# A Helical Minibinder Against an Oomycete SET Domain-Containing Protein

The starting design was a minibinder of 67 residues, folded into three helices. Its second helix lay along the target and supplied most of the interface, with support from the first and a light touch from the third. The target was a SET domain-containing protein from Oomycota, and the sequence shown may be just one domain of it.

Starting binder: MTLDELEREFTREVEPYRRAAERARREAGGAMSENDALHRFIHGAAELLMQMASSSPDIRRLAREQE

Target: MSSSVEGVVTTTGSDGARAVQDGVEMRPSLIPGAGMGLFATRAHKRGDVVCEYVGTIFPNKVAWKRTDKAYLMKLGEGKYVDALEHPEVLARYINDCRRRAEYNVVFDKRPSEDRALVIALRDIGVDEELYVDYGRFYWIAYNLLHPEHPVR

A model of the two together, with the target as the first chain:
Amino acid sequence: MSSSVEGVVTTTGSDGARAVQDGVEMRPSLIPGAGMGLFATRAHKRGDVVCEYVGTIFPNKVAWKRTDKAYLMKLGEGKYVDALEHPEVLARYINDCRRRAEYNVVFDKRPSEDRALVIALRDIGVDEELYVDYGRFYWIAYNLLHPEHPVR
Amino acid sequence: MTLDELEREFTREVEPYRRAAERARREAGGAMSENDALHRFIHGAAELLMQMASSSPDIRRLAREQE
């Protein structure tokens, strides 16, 4: 192992296995005001593993107490993955465009593997931005909070 | 429990997460856009809502109705 520390962080696949992030890169998002997004640098076929969401694994009890949950993802089986301290995990830059027809990847949660796979929902061409549905609780929370016009 | 009651309770409960997102944006020194900060806040709020729903049949019902 060329780097045990990198191996520890390698819940991101740094064991060199698949270079699961070598077909994507960060660029300014096509969503106005969204900052950075994640883009394909090569074609991906429907069903391909495009990249993976990895990070620090917390049991439910620990995850529930964290006050910054921005990159926290429930995996199931009593586990969460948290990419807050892992800016090298490119999957954390995948945006939700709020347009169902434009989603082109999905998270396939693998709690026994301490990760979520990013799977292509359809063929993705070079230079396309990746969009994923953050899930119904994201949108329910968004709607309840009325971020443009908060109650109070 | 009504939807209005959930909205008020949830808005109150997320306040620490709103502050965390605001601090992250301030500490980023201009590297984080307003939209990035909003997404950080909403991601945190969604996880809290999931947690609240896990222990409340009323919240589970109301969440289903919002889908």

Every structure and binding effect described here was computed, not measured.

Near the start of helix 2, binder N35 rested against G33 in a target loop. Further along, binder I42, H43, A46 and L49 met a largely nonpolar target patch that included Y134, F137, Y138 and I140. From helix 1, binder F10 reached the neighboring target leucines L144 and L145. Each round introduced mutations into the baseline, meaning the best design so far.

## Helix 2 and its neighbors at the aromatic patch

Round 1 introduced I42E + A46S, and predicted binding was about the same, so the baseline stayed. Binder I42 had lain against target Y138 and Y142; the glutamate kept Y142 and formed a salt bridge with target R98. The serine gave up alanine's contact with target F137 but hydrogen-bonded to the Y138 backbone. New polar interactions may have offset the lost packing.

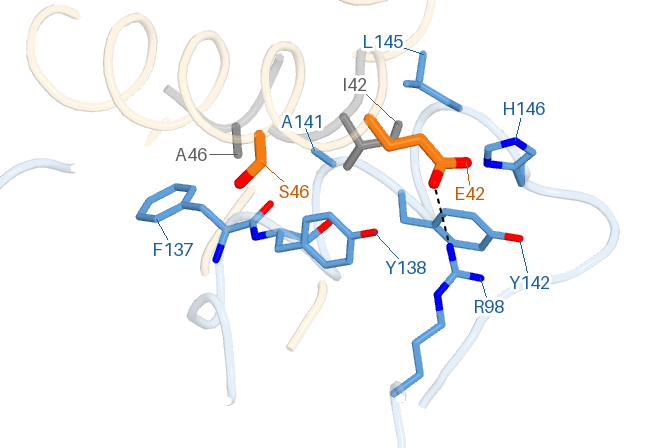
I42E + A46S near target R98, F137, Y138 and Y142, with old side chains in gray, new ones in orange and target residues in blue. Each close-up shows one of several predicted models, with close polar atoms joined by dashes; some don't hold up in repeat predictions, and the text doesn't count them.

In round 2, H43I + A63D was strongly disfavored by the calculation. Binder H43 had nestled against target A70, Y134 and Y138, while binder A63 grazed target F137 and I140. The variant could not be placed reliably. Losing the histidine ring or putting a charge beside nonpolar residues could each have been responsible.

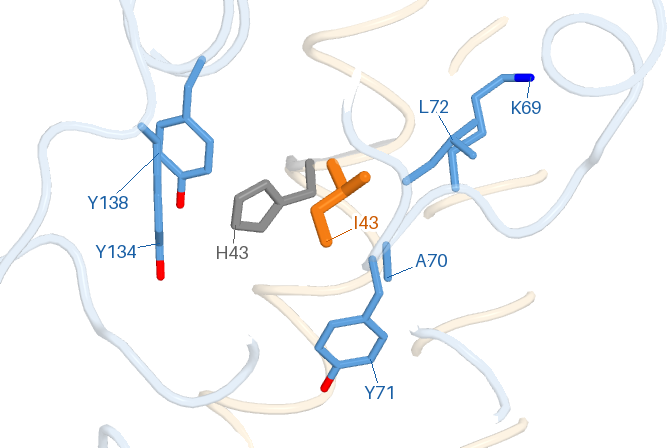
H43I laid onto the earlier pose, near target A70, Y134 and Y138.

F10R + I42R, in round 3, was predicted to bind far worse. Binder F10 had covered target A141, L144 and L145, and binder I42 had met target Y138 and Y142. No dependable complex emerged. Both mutations put a charge into hydrophobic packing, a likely cost that could not be divided between them.

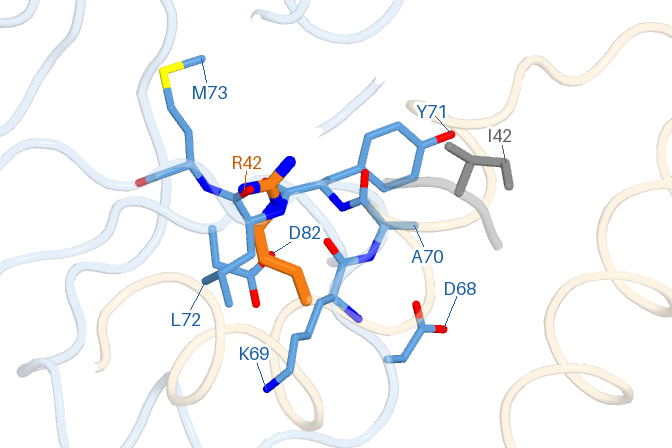
I42R laid onto the earlier pose, with target K69, A70, Y71 and L72.

Round 4 tried N35G, which was favored by the calculation and became the baseline. Where asparagine had simply leaned on target G33, glycine made a backbone-to-backbone hydrogen bond with it. Binder D36 gained contact with target G35 and a hydrogen bond to the target M36 backbone, and binder H39 reached target A34. The start of helix 2 seemed to settle more closely against the loop.

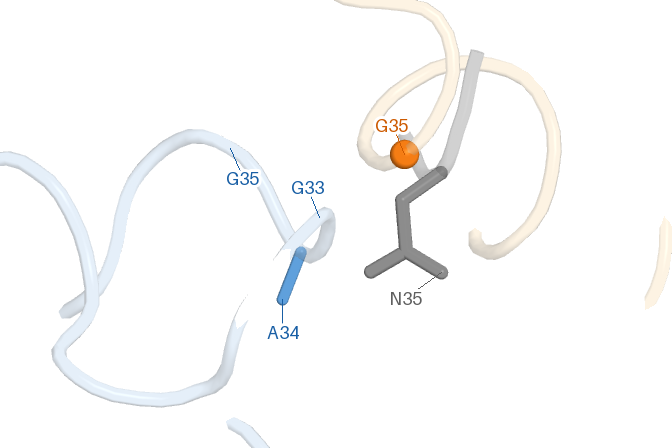
N35G beside target G33, A34 and G35.

With A46L in round 5, predicted binding was far worse. The alanine's methyl group had fitted against target F137 and Y138, and the leucine variant had no trustworthy placement. The space between helix 2 and those rings probably suited a smaller side chain.

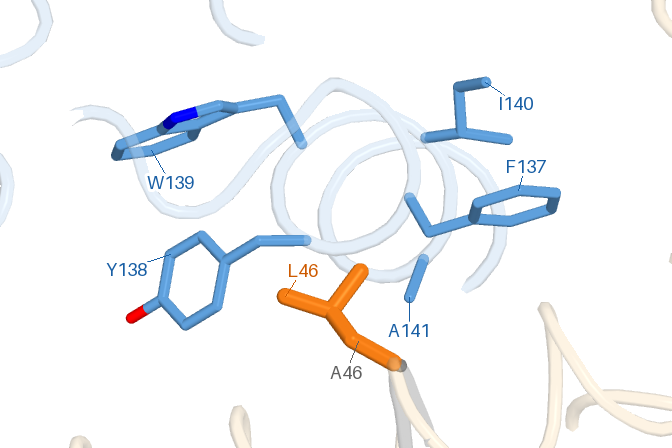
A46L laid onto the earlier pose, near target F137, Y138 and A141.

## Around target F137, I140 and L144

The calculation strongly disfavored A63E in round 6. Alanine had only brushed target F137 and I140, and glutamate found no lasting partner. Elsewhere, binder V14 lost target L145, and binder H39 lost both target A34 and its hydrogen bond to target Y138. A charge near this nonpolar surface may have shifted the whole binder.

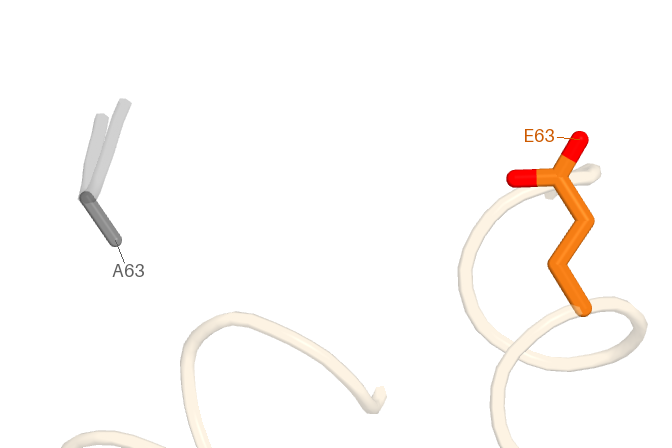
A63E with the old binder laid onto the new pose and no target residue close enough to draw.

Round 7 combined G44S + A63V; the pair was predicted to bind better and joined N35G in the baseline. Glycine had hardly reached target K69 and A70, whereas serine hydrogen-bonded to their backbones and rested against K69. Valine turned alanine's glancing contact with target F137 and I140 into real packing. Each addition plausibly suited its surroundings, but neither was tested alone.

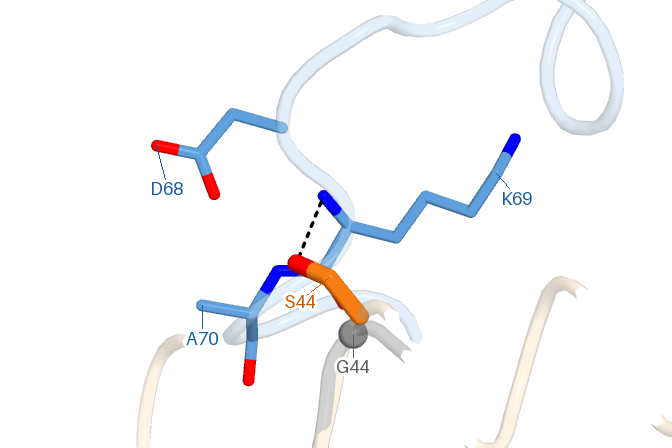
G44S beside target D68, K69 and A70.

L49W followed in round 8 and was heavily disfavored. Leucine had sat among target F137, I140, A141 and L144, and tryptophan kept all but A141. Although binder Y17 gained a hydrogen bond to the target R66 backbone, binder L6, G35 and A46 lost their links to target L144, G33 and F137, respectively. The bulky ring may have pushed its neighbors out of position.

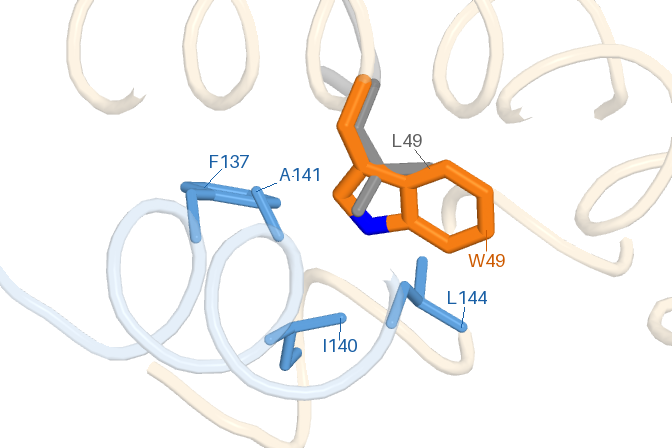
L49W among target F137, I140, A141 and L144.

Round 9 took F10R alone, and the design was predicted to bind far worse. With phenylalanine gone from target A141, L144 and L145, no reliable binding arrangement was found. On this baseline the mutation was damaging without I42R, presumably because charged arginine made a poor cover for those hydrophobic residues.

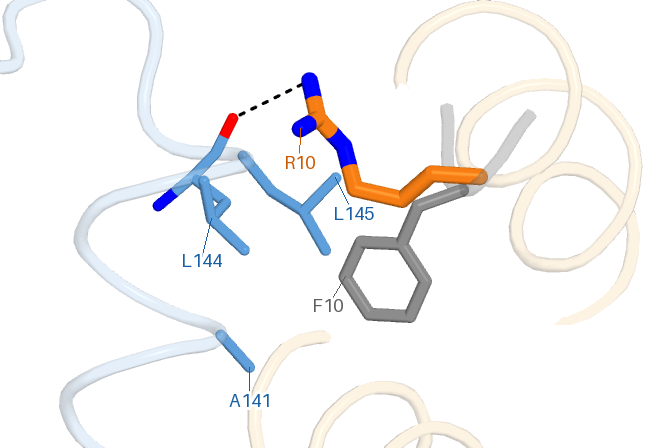
F10R with target A141, L144 and L145.

In round 10, the calculation strongly disfavored D36L + A45Y. Binder D36 had touched target G35 and hydrogen-bonded to the M36 backbone, while binder A45 skimmed target A141 and L145. The variant's position was too uncertain to interpret. A leucine side chain cannot hydrogen-bond and tyrosine might have been too large, so either could have contributed.

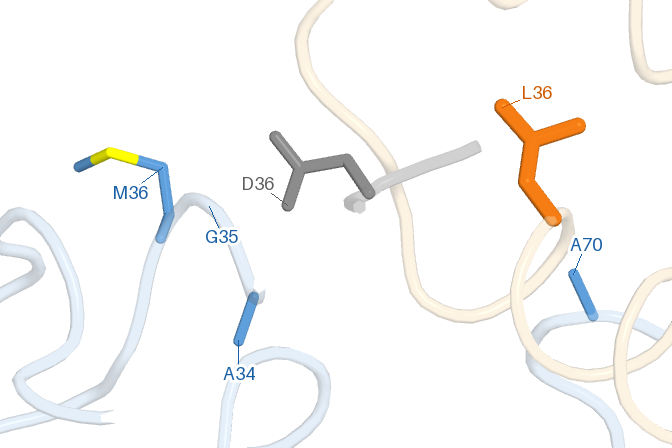
D36L laid onto the earlier pose, near target A34, G35, M36 and A70.

Predicted binding was far worse for L49Y + Q51W in round 11. Like tryptophan before it, tyrosine at binder position 49 lost target A141, while binder W51 met target W64 as glutamine had. New contacts appeared elsewhere, but binder L6 left target L144 and binder V63 left target F137. The resemblance to round 8 suggested trouble at position 49, without clearing Q51W.

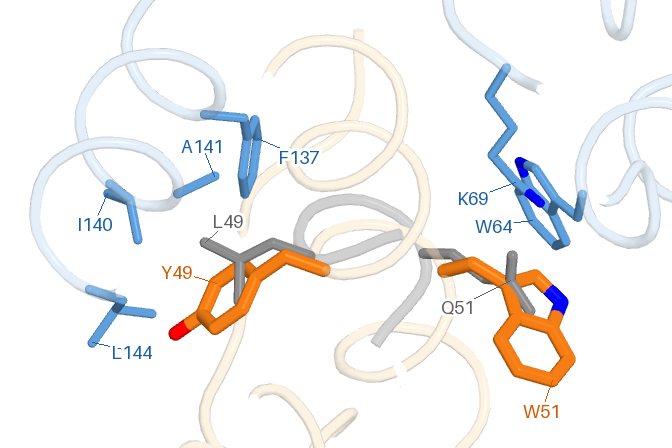
L49Y + Q51W with target W64, F137, I140, A141 and L144.

## Helix 2 and the target loop from G33 to M36

Round 12 brought G35E, which left predicted binding about level and was not kept. Glutamate rested on target G33 in place of glycine's backbone hydrogen bond, and binder D36 lost its hold on target G35 and M36. The contacts did not explain why this cost so little. It did mean that the gain in round 4 could not be read as a requirement for glycine.

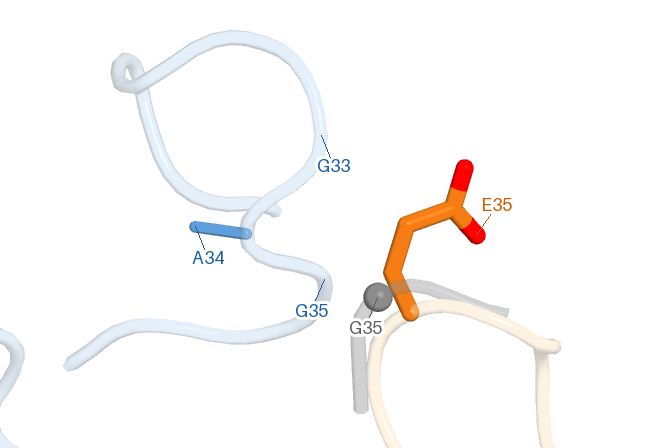
Binder G35E beside target G33, A34 and G35.

A46L returned in round 13, on the updated baseline, and was again strongly disfavored. This time leucine could be modelled against target F137 and Y138, the same partners alanine had. However, binder V14 lost target L145 and binder H39 lost its hydrogen bond to target Y138. Making room for leucine apparently disturbed the fit elsewhere.

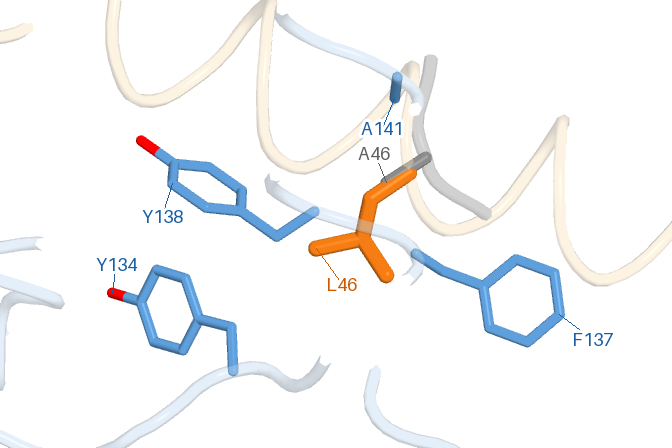
A46L among target Y134, F137, Y138 and A141.

H39K, in round 14, was predicted to bind far better and was carried into the baseline. Histidine had touched target A34 and hydrogen-bonded to target Y138. Lysine instead hydrogen-bonded to target N95 and to the backbones of target A34 and M36. Its long, flexible chain likely delivered the ammonium group to a cluster of acceptors, outweighing the loss of the bond between binder G35 and target G33.

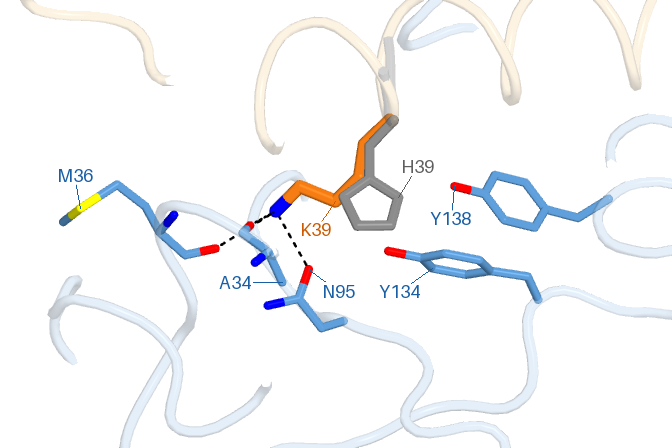
H39K with target A34, M36, N95 and Y138.

Round 15 tested D36P, and the calculation disfavored it. Proline lay against target A34 and G35 but lacked aspartate's hydrogen bond to the target M36 backbone. Binder K39 gained contact with target Y134 while losing its bonds to the backbones of target A34 and M36. Packing seemed a poor substitute for that polar network.

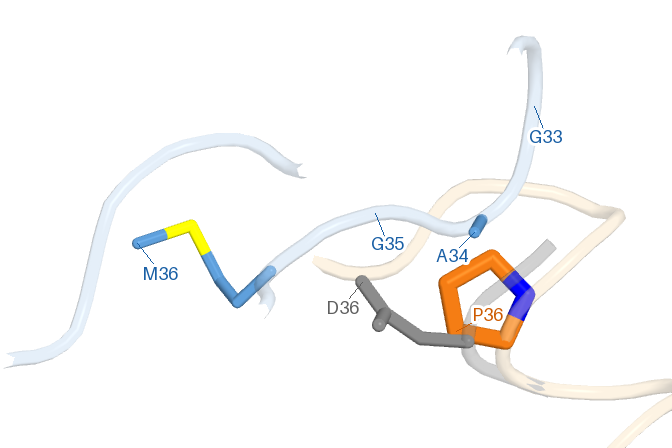
D36P beside target G33, A34, G35 and M36.

## The far half of helix 2 and the flanking helices

For E47V in round 16, predicted binding was essentially unchanged, and the baseline kept its glutamate. That residue had contacted target K69 and Y80, with a hydrogen bond to Y80. Valine packed against target K69 and L72 instead, and binder Y17 gained a hydrogen bond to target K69. The exchange appeared roughly even.

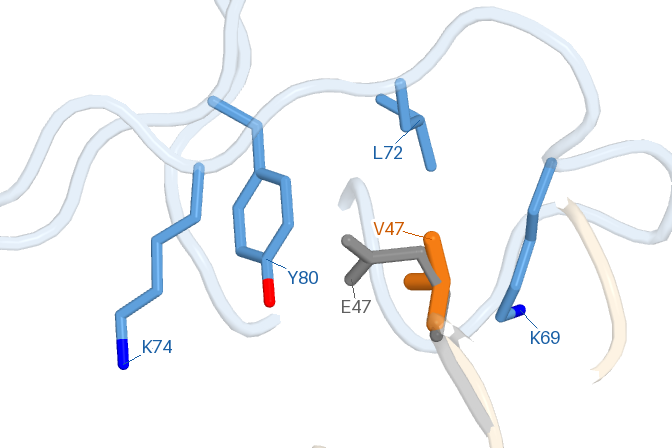
E47V among target K69, L72, K74 and Y80.

Round 17 paired L49S + E67R, a combination predicted to bind far worse. Serine kept only a faint touch on target F137 out of leucine's broad hydrophobic contact. Arginine abandoned glutamate's salt bridge with target R136, whose charge it now shared, and found no steady replacement. Binder L6 and V14 also came away from the target leucines. Either mutation could account for the decline.

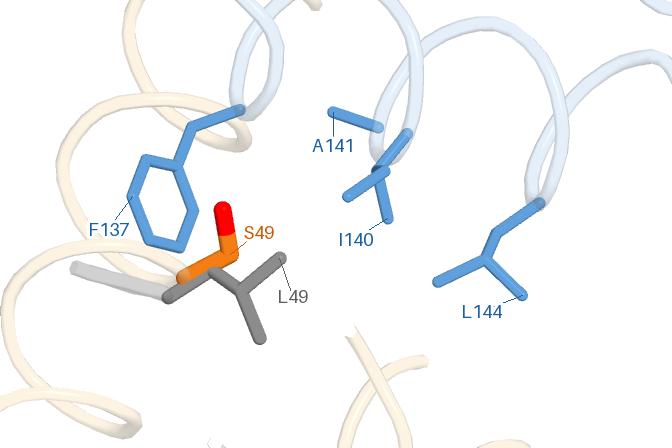
L49S with target F137, I140, A141 and L144.

L49F + Q66F was sharply disfavored in round 18. Binder F49 retained all of leucine's partners, and binder F66 met target I140 as glutamine had, so the direct contacts explained little. Despite some gains elsewhere, binder A46 lost target F137 and binder E67 lost its packing against target R136. The added bulk may have altered how the helices sat.

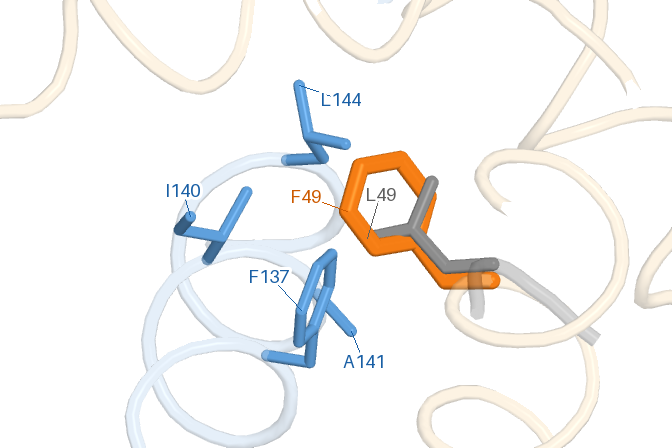
L49F among target F137, I140, A141 and L144.

In round 19, F10I was predicted to bind worse. Phenylalanine had spanned target A141, L144 and L145, but isoleucine scarcely reached L144, and binder L49 lost that residue too. Hydrophobic character alone seemed insufficient here without the reach and breadth of the ring.

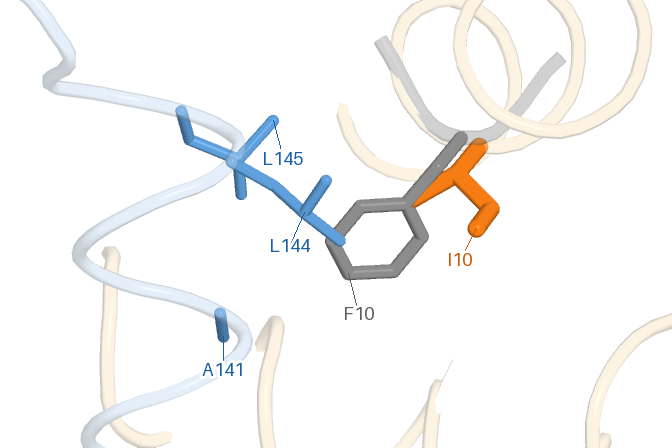
F10I beside target A141, L144 and L145.

## The whole interface

The best design overall came from round 14 and carried N35G + H39K + G44S + A63V. It was predicted to bind far better than the start, with a confidently modelled interface.

Final binder: MTLDELEREFTREVEPYRRAAERARREAGGAMSEGDALKRFIHSAAELLMQMASSSPDIRRLVREQE

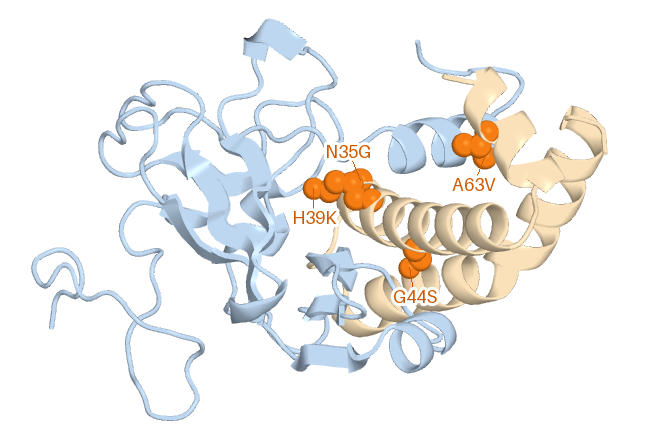
The final complex, with the target in pale blue, the binder in pale orange and side chains that differ from the start as orange spheres.

The predictions favored a closely fitted hydrophobic face against the target helix bearing F137, Y138, I140 and L144. That meant phenylalanine at binder position 10, a small residue at 46 and leucine at 49. They argued against arginine or isoleucine at 10, leucine at 46 and an acidic residue at 63. Every variant that replaced L49 fared far worse, although only tryptophan was tested alone. Binder H43 stayed against the target tyrosines, but its importance was never isolated.

Beside that face, the predictions favored hydrogen bonds to the target's loop backbones. Lysine at binder position 39 gave the largest computed gain, and aspartate at 36 was preferred to proline. Serine at 44 was favored as a pair with valine at 63, which extended the nonpolar packing. There was more freedom at binder position 35, where glycine beat asparagine and glutamate later matched glycine, and at 47, where glutamate and valine served about equally.